Q: What is the target, and where does the binder sit on it?

A: It is an archaeal protein containing a methylated-DNA-[protein]-cysteine S-methyltransferase DNA binding domain. The site spans helices and loops, which a 63-residue minibinder meets with two helices. All structures and binding changes here are computed predictions, not measurements.

Q: The target sequence, possibly a single domain, is: MYKITTEDERKLAKLGAYQQAILRLLAEVPKGKVTTYGDLAKELSKRDTNWSPFASRAVGTTMRNNPCGPQIPCHRVIKSDGTVGNFRGGAKGAVEEKIAMLKDEGVTVRRGKIDLMDFRHKFKK

The starting binder, our first baseline, is: EFGLSDEAKEAILDRLHDRMFSFFEDLDDIVDETDSPELARMHAAKERALLRIYYGVRRELYA

Weaker or stronger: the binder with p.Asp32Glu?

A: Neither, by prediction. In binder helix 1, Asp32 forms salt bridges with the target's Arg57 and Arg64. Glutamate keeps the charge but only grazes Arg64, which suggests those bridges are dispensable here. The baseline, meaning the best design so far, stays as it is.

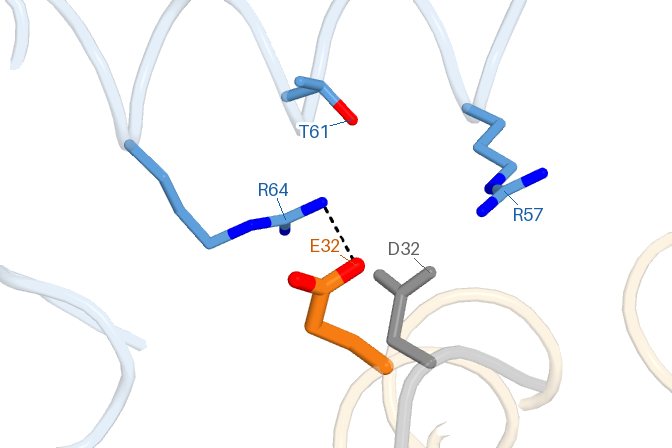
The p.Asp32Glu mutation, with the old side chain gray, the new one orange, and target Arg57, Thr61 and Arg64 blue. Only one of the repeated predictions is pictured each time, with dashes for its possible hydrogen bonds; a bond that most other predictions lack is treated as absent in the text.

Q: Would the p.Leu50Ser variant bind better or worse than the baseline?

A: About the same in the model. Leu50, in binder helix 2, only brushes the target's Phe54, while serine rests against it. Elsewhere, binder Asp28 and Asp32 lose their contacts with target Arg57. The mutation is not kept.

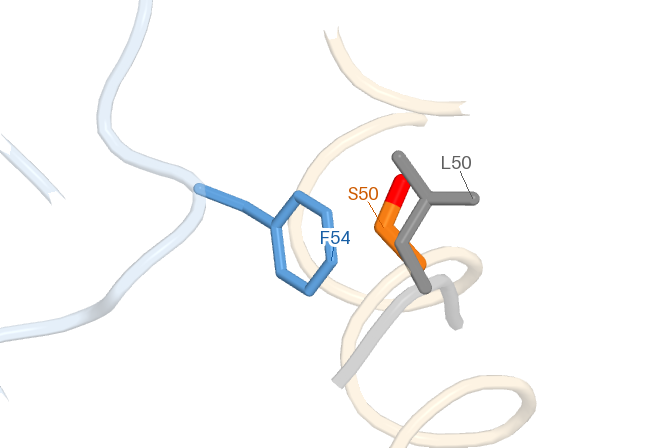
The p.Leu50Ser mutation beside target Phe54.

Q: Estimate whether p.Met20Leu improves, impairs or maintains binding.

A: It likely improves predicted binding, and becomes the baseline. Both side chains pack against the target's Phe54 from helix 1, but leucine is less flexible and may settle on the ring more readily. Binder Phe24 also gains contact with target Ser56, and binder Asp29 a hydrogen bond to target Asn86, although some contacts at target Ser56 and Arg57 disappear.

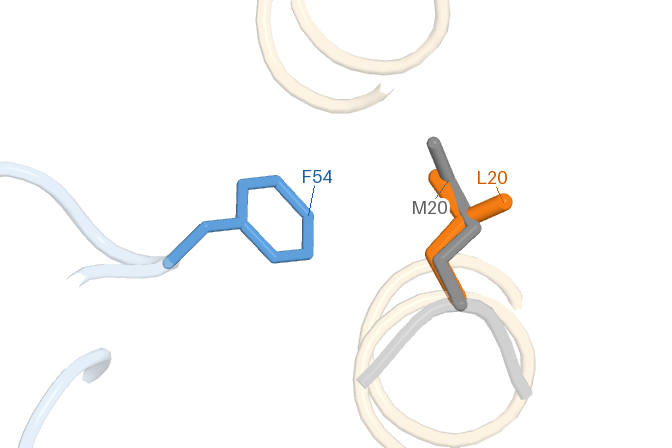
The p.Met20Leu mutation beside target Phe54.

Q: True or false: p.Leu51Ala would boost affinity.

A: True, computed affinity goes up, and the mutation is carried forward. Leu51 in helix 2 lies against the target's Pro53 and Phe54, whereas alanine only skims that loop. Binder Glu47 gains packing on target Ala55 and a hydrogen bond to target Ser56, so the smaller side chain may let its neighbour fit better.

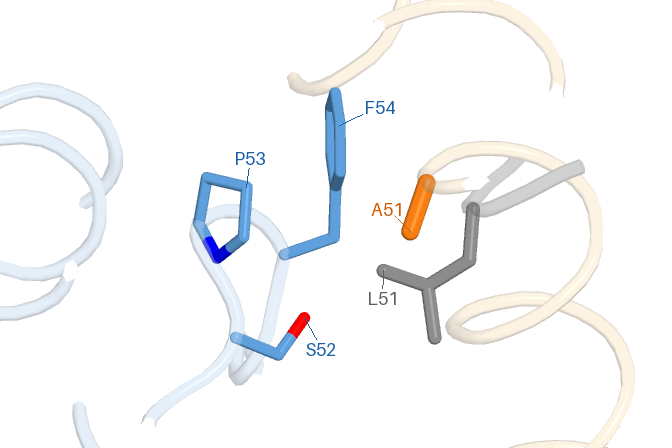
The p.Leu51Ala mutation with target Ser52, Pro53 and Phe54.

Q: What's the verdict on p.Tyr55Gln?

A: Unfavourable, with much weaker predicted binding. Tyr55 in helix 2 rests on the target's Pro53, while glutamine finds no lasting partner. Binder Phe24 also loses target Phe54 and Ser56, and binder Asp18 loses target Ser80. The penalty may reflect this wider loosening more than the missing proline contact.

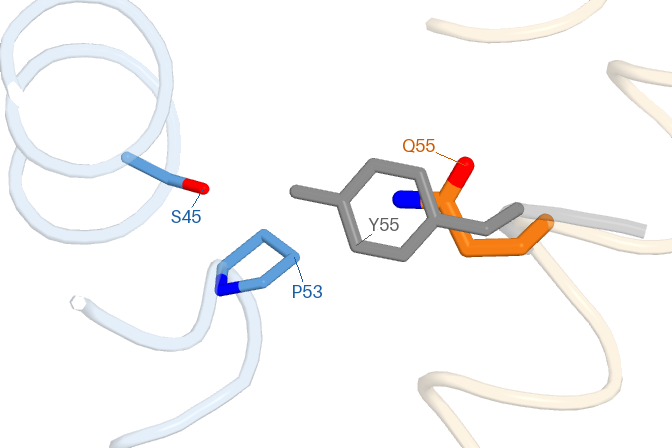
The p.Tyr55Gln mutation with target Ser45 and Pro53.

Q: Is the binder weaker or stronger with p.Phe21Leu?

A: Far weaker, the model predicts. From helix 1, Phe21 reaches the target's Tyr37, Gly38, Phe54 and Ser56. Leucine keeps only Gly38 and Phe54, and binder Phe24 loses its packing too. Hydrophobicity alone seems insufficient: it may take a broad ring to span this target helix and loop.

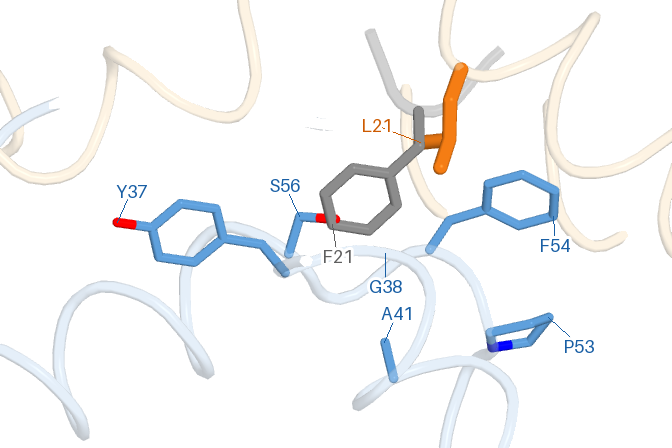
The p.Phe21Leu mutation with target residues including Tyr37, Gly38, Phe54 and Ser56.

Q: Would p.Phe24Leu bind better or worse than the baseline?

A: Far better by prediction, making it the new baseline. Leucine touches the same target residues from helix 1, Phe54 and Ser56. New salt bridges join binder Asp28 and Asp32 to target Arg57, and binder Asp29 to target Lys79. A smaller hydrophobic side chain plausibly lets this stretch of helix seat more comfortably.

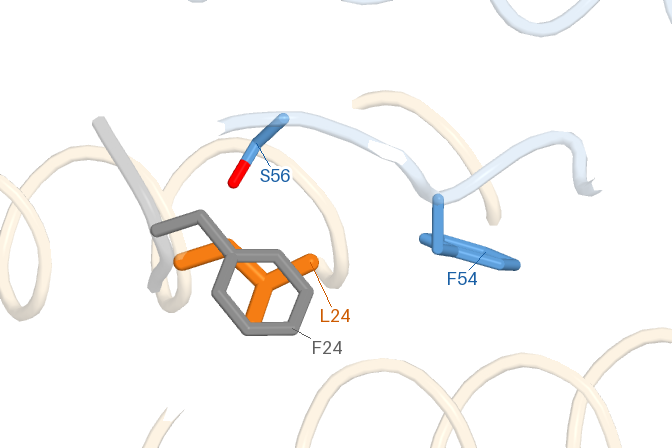
The p.Phe24Leu mutation with target Phe54 and Ser56.

Q: Is p.Asp28Gln likely to improve, impair or maintain binding?

A: It is expected to maintain it, so the baseline stands. Asp28 in helix 1 has a hydrogen bond to the target's Ser56 and a salt bridge to its Arg57. Uncharged glutamine merely grazes Arg57. Those polar links apparently add little overall, perhaps because water competes for the same groups.

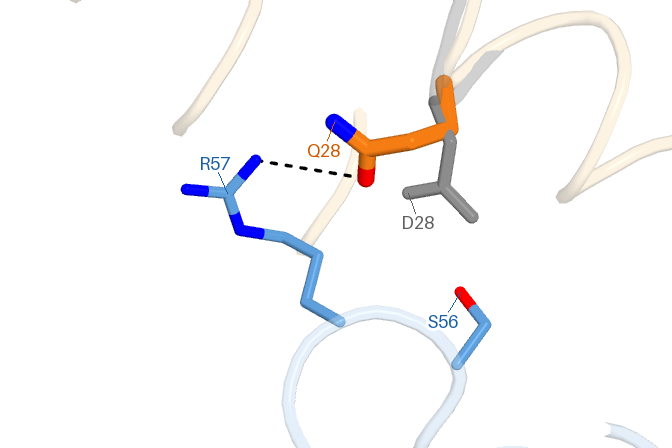
The p.Asp28Gln mutation with target Ser56 and Arg57.

Q: True or false: p.Val31Glu would raise affinity.

A: False; modelled affinity stays level, and valine remains. Val31 in helix 1 leans on the target's Arg57. Glutamate instead touches target Tyr37 and Gly60, with a hydrogen bond to Tyr37 and a backbone hydrogen bond to target Arg64. Binder Asp28 and Asp29 lose their salt bridges, so gains and losses may cancel.

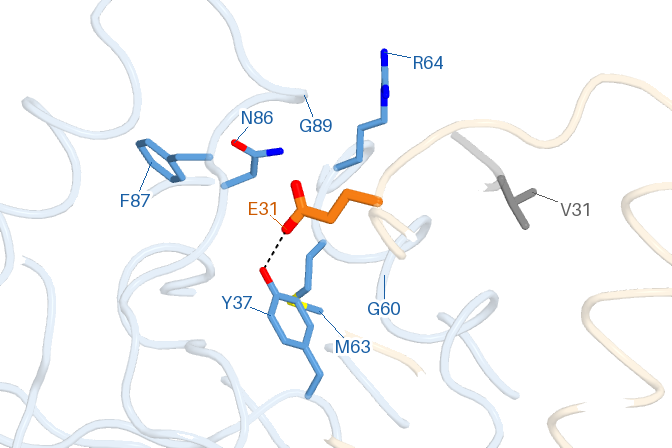
The p.Val31Glu mutation near target Tyr37, Gly60 and Arg64, with the old binder laid onto the new pose.

Q: What's the verdict on p.Glu1Ser+p.Asp28Leu+p.Leu50Phe?

A: Favourable: predicted binding improves, and all three join the baseline. Binder position 1, in a loop, has no stable target contact either way. Leu28 trades aspartate's polar links for packing on target Arg57, whose side chain has a nonpolar stem. Phe50 lies against target Phe54, as leucine does in the preceding baseline, but now pairs ring with ring. This step cannot assign the credit to any one mutation.

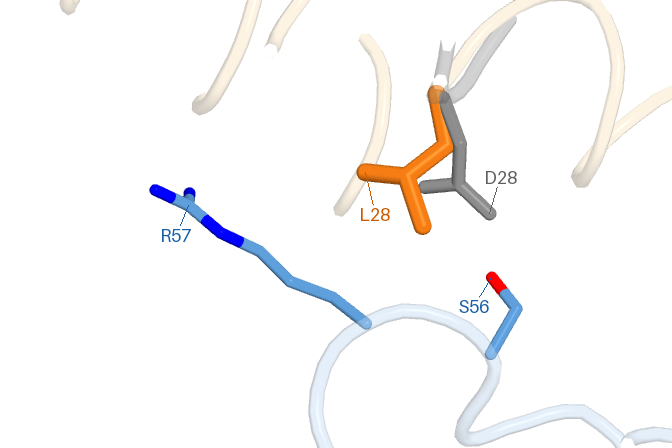
The p.Asp28Leu mutation with target Ser56 and Arg57.

Q: Weaker or stronger with p.Ala63Gln?

A: Neither, as computed. This is the binder's last residue, in a loop, and neither side chain holds a contact with the target. Alanine stays.

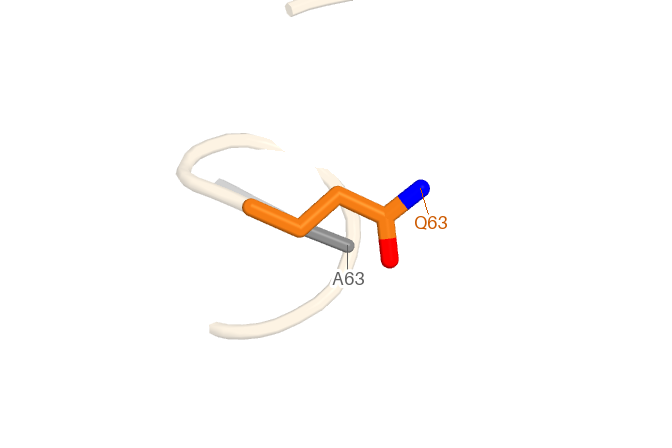
The p.Ala63Gln mutation, with no target residue close enough to draw.

Q: Would p.Phe50His bind better or worse than the baseline?

A: Worse, according to the prediction. Histidine still meets the target's Phe54, but its more polar ring may be a poorer partner, and binder Asp29 loses its salt bridge to target Lys79. Since serine can replace leucine here in the starting design, polarity alone is an incomplete explanation.

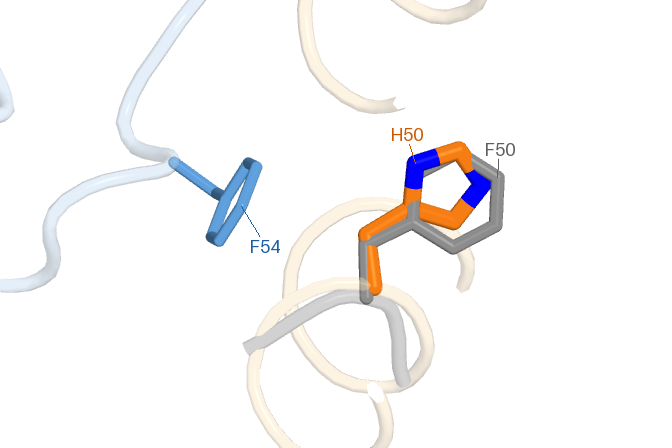
The p.Phe50His mutation beside target Phe54.

Q: Estimate the effect on binding of p.Asp18Ser+p.Ala51Val+p.Tyr54Thr.

A: It likely impairs binding severely in the model. In helix 1, Ser18 gives up aspartate's salt bridge to target Arg120, along with its closeness to the like-charged target Asp39. In helix 2, Val51 only skims target Phe54, and Thr54 loses most of tyrosine's packing on target Pro53 and Phe54. The pose shifts and binder Tyr55 leaves target Pro53, but no single cause is isolated.

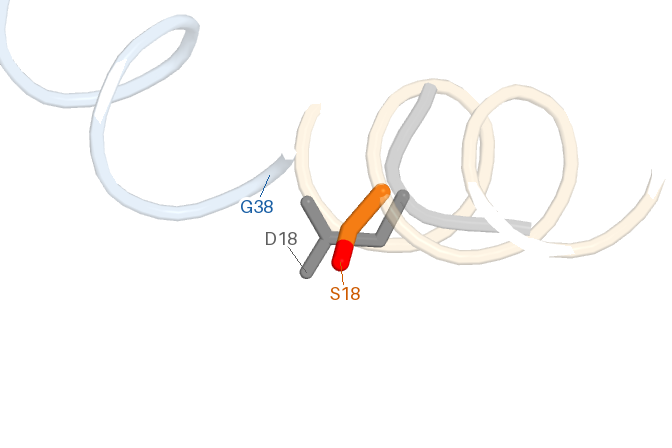
The p.Asp18Ser mutation near target Gly38, with the old binder laid onto the new pose.

Q: True or false: p.Asp18Trp+p.Phe21Leu+p.Tyr54Asp would boost affinity.

A: False; predicted affinity falls sharply. The binder cannot be placed reliably, so its new contacts are unknown. The step replaces the salt-bridging Asp18 and the binder rings at 21 and 54, both of which touch target Phe54. Leu21 is already costly alone, and a charge next to that target ring may add to the penalty.

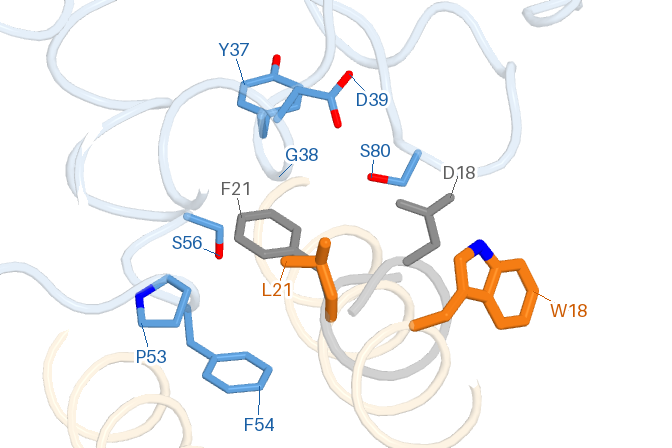
The p.Phe21Leu and p.Asp18Trp mutations with target residues including Tyr37, Asp39, Phe54 and Ser80.

Q: What's the verdict on p.Phe21Gln+p.Glu47Asn+p.Tyr54Phe?

A: Unfavourable, with far weaker computed binding. Binder Gln21 gains a hydrogen bond to the backbone of target Ala55 but loses target Tyr37, Ala41 and Ser56. In helix 2, Asn47 bonds to target Ser52 and the Phe54 backbone, replacing glutamate's bonds to target Ser56 and Arg57. The binder's new Phe54 keeps the target's Phe54 but loses its Pro53. The new polar contacts apparently cannot repay the combined losses.

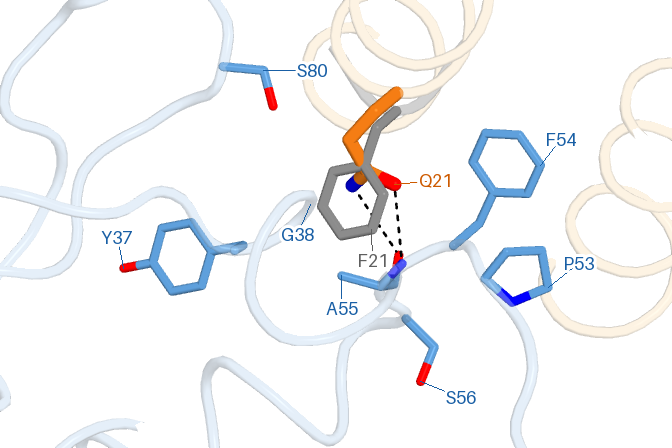
The p.Phe21Gln mutation with target residues including Tyr37, Gly38, Phe54, Ala55 and Ser80.

Q: Weaker or stronger: the binder with p.Leu24Thr+p.Glu47Tyr+p.Tyr54Ile?

A: Much weaker by prediction, with no dependable pose from which to read contacts. In the baseline, all three binder residues touch target Phe54, and Glu47 also forms hydrogen bonds to target Ser56 and Arg57. Changing them together probably disrupts the fit around that loop, though their shares cannot be separated.

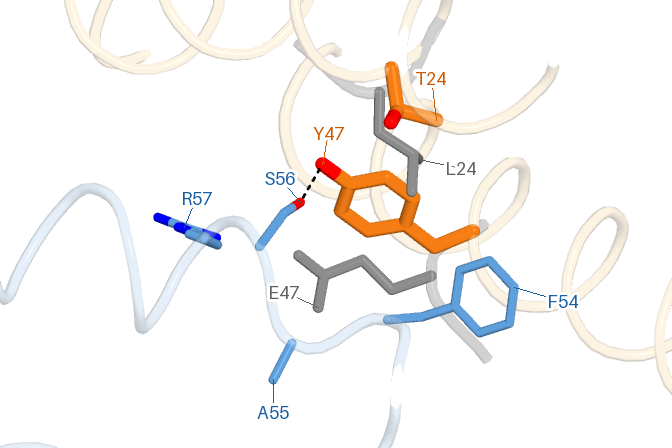
The p.Glu47Tyr and p.Leu24Thr mutations with target Phe54, Ala55, Ser56 and Arg57.

Q: Would p.Leu24Ser bind better or worse than the baseline?

A: Far worse in the model. Leu24 packs against the target's Phe54, whereas serine only brushes target Ser56. Binder Asp26 and Asp29 also lose their salt bridges to target Lys79. Taken with the phenylalanine result, this suggests that position 24 needs a medium-sized hydrophobic side chain, and that shrinking it helps only up to a point.

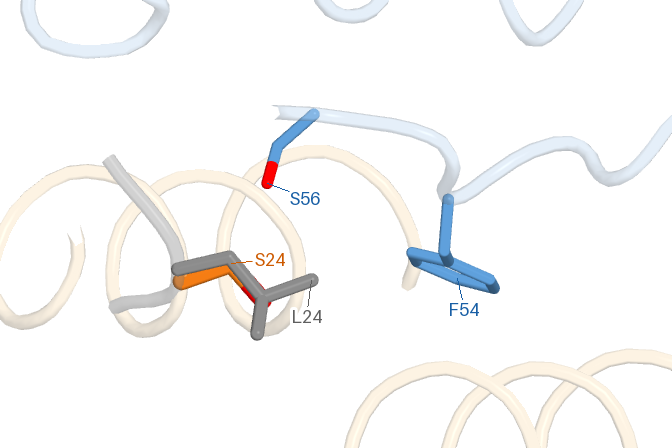
The p.Leu24Ser mutation with target Phe54 and Ser56.

Q: Does p.Tyr55Ser improve, impair or maintain binding?

A: It likely maintains predicted binding, leaving the baseline in place. Serine gives up tyrosine's contact with target Pro53, while binder Asp32 gains a salt bridge to target Arg57. Glutamine makes the same trade on an earlier baseline and fares far worse, so these contacts do not explain the difference.

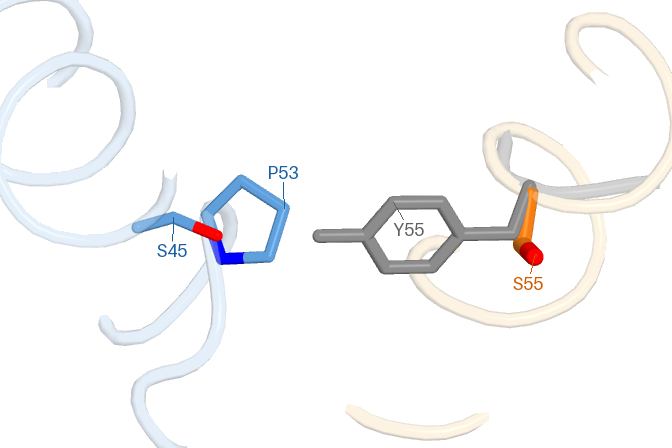
The p.Tyr55Ser mutation with target Ser45 and Pro53.

Q: Which design is best overall?

A: The one carrying p.Glu1Ser+p.Met20Leu+p.Phe24Leu+p.Asp28Leu+p.Leu50Phe+p.Leu51Ala. It is predicted to bind far better than the start, and its interface is modelled with confidence.

Its sequence is: SFGLSDEAKEAILDRLHDRLFSFLEDLLDIVDETDSPELARMHAAKERAFARIYYGVRRELYA

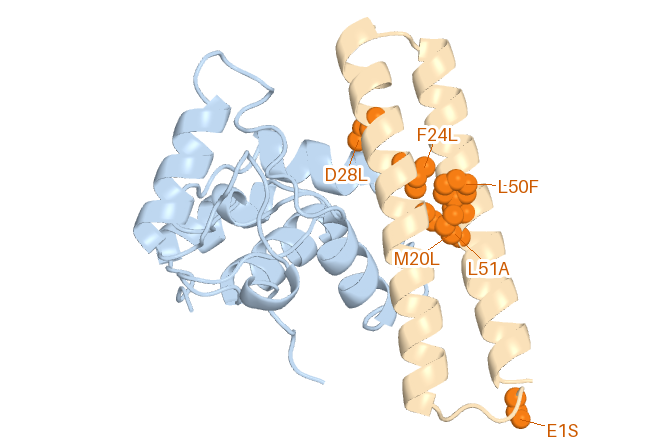
The whole final complex, with the target pale blue, the binder pale orange, and side chains that differ from the start as orange spheres.

Q: What does this target want from a binder?

A: The predictions favour a well-fitted hydrophobic cradle around the target's Pro53 and Phe54. Binder helix 1 supplies an aromatic ring at 21 and leucines at 20 and 24. On helix 2, alanine beats leucine at 51, and phenylalanine beats histidine at 50. Binder Glu47, which hydrogen-bonds to the target, and Tyr54 look worth keeping, although they change only in combinations.

Around that core, the best model pairs binder Asp14 with target Lys42, Asp18 with target Arg120, Asp26 and Asp29 with target Lys79, and Asp32 with target Arg64. Binder His17 bonds to the backbone of target Pro53, but its importance is untested. Binder positions 28, 31, 32 and 63 tolerate the substitutions tried, so an extra polar contact is no guarantee of a gain.

The predictions argue against losing the binder's ring at 21, using either a bulky ring or a small polar residue at 24, placing glutamine at 55, or replacing Tyr54 together with other core contacts.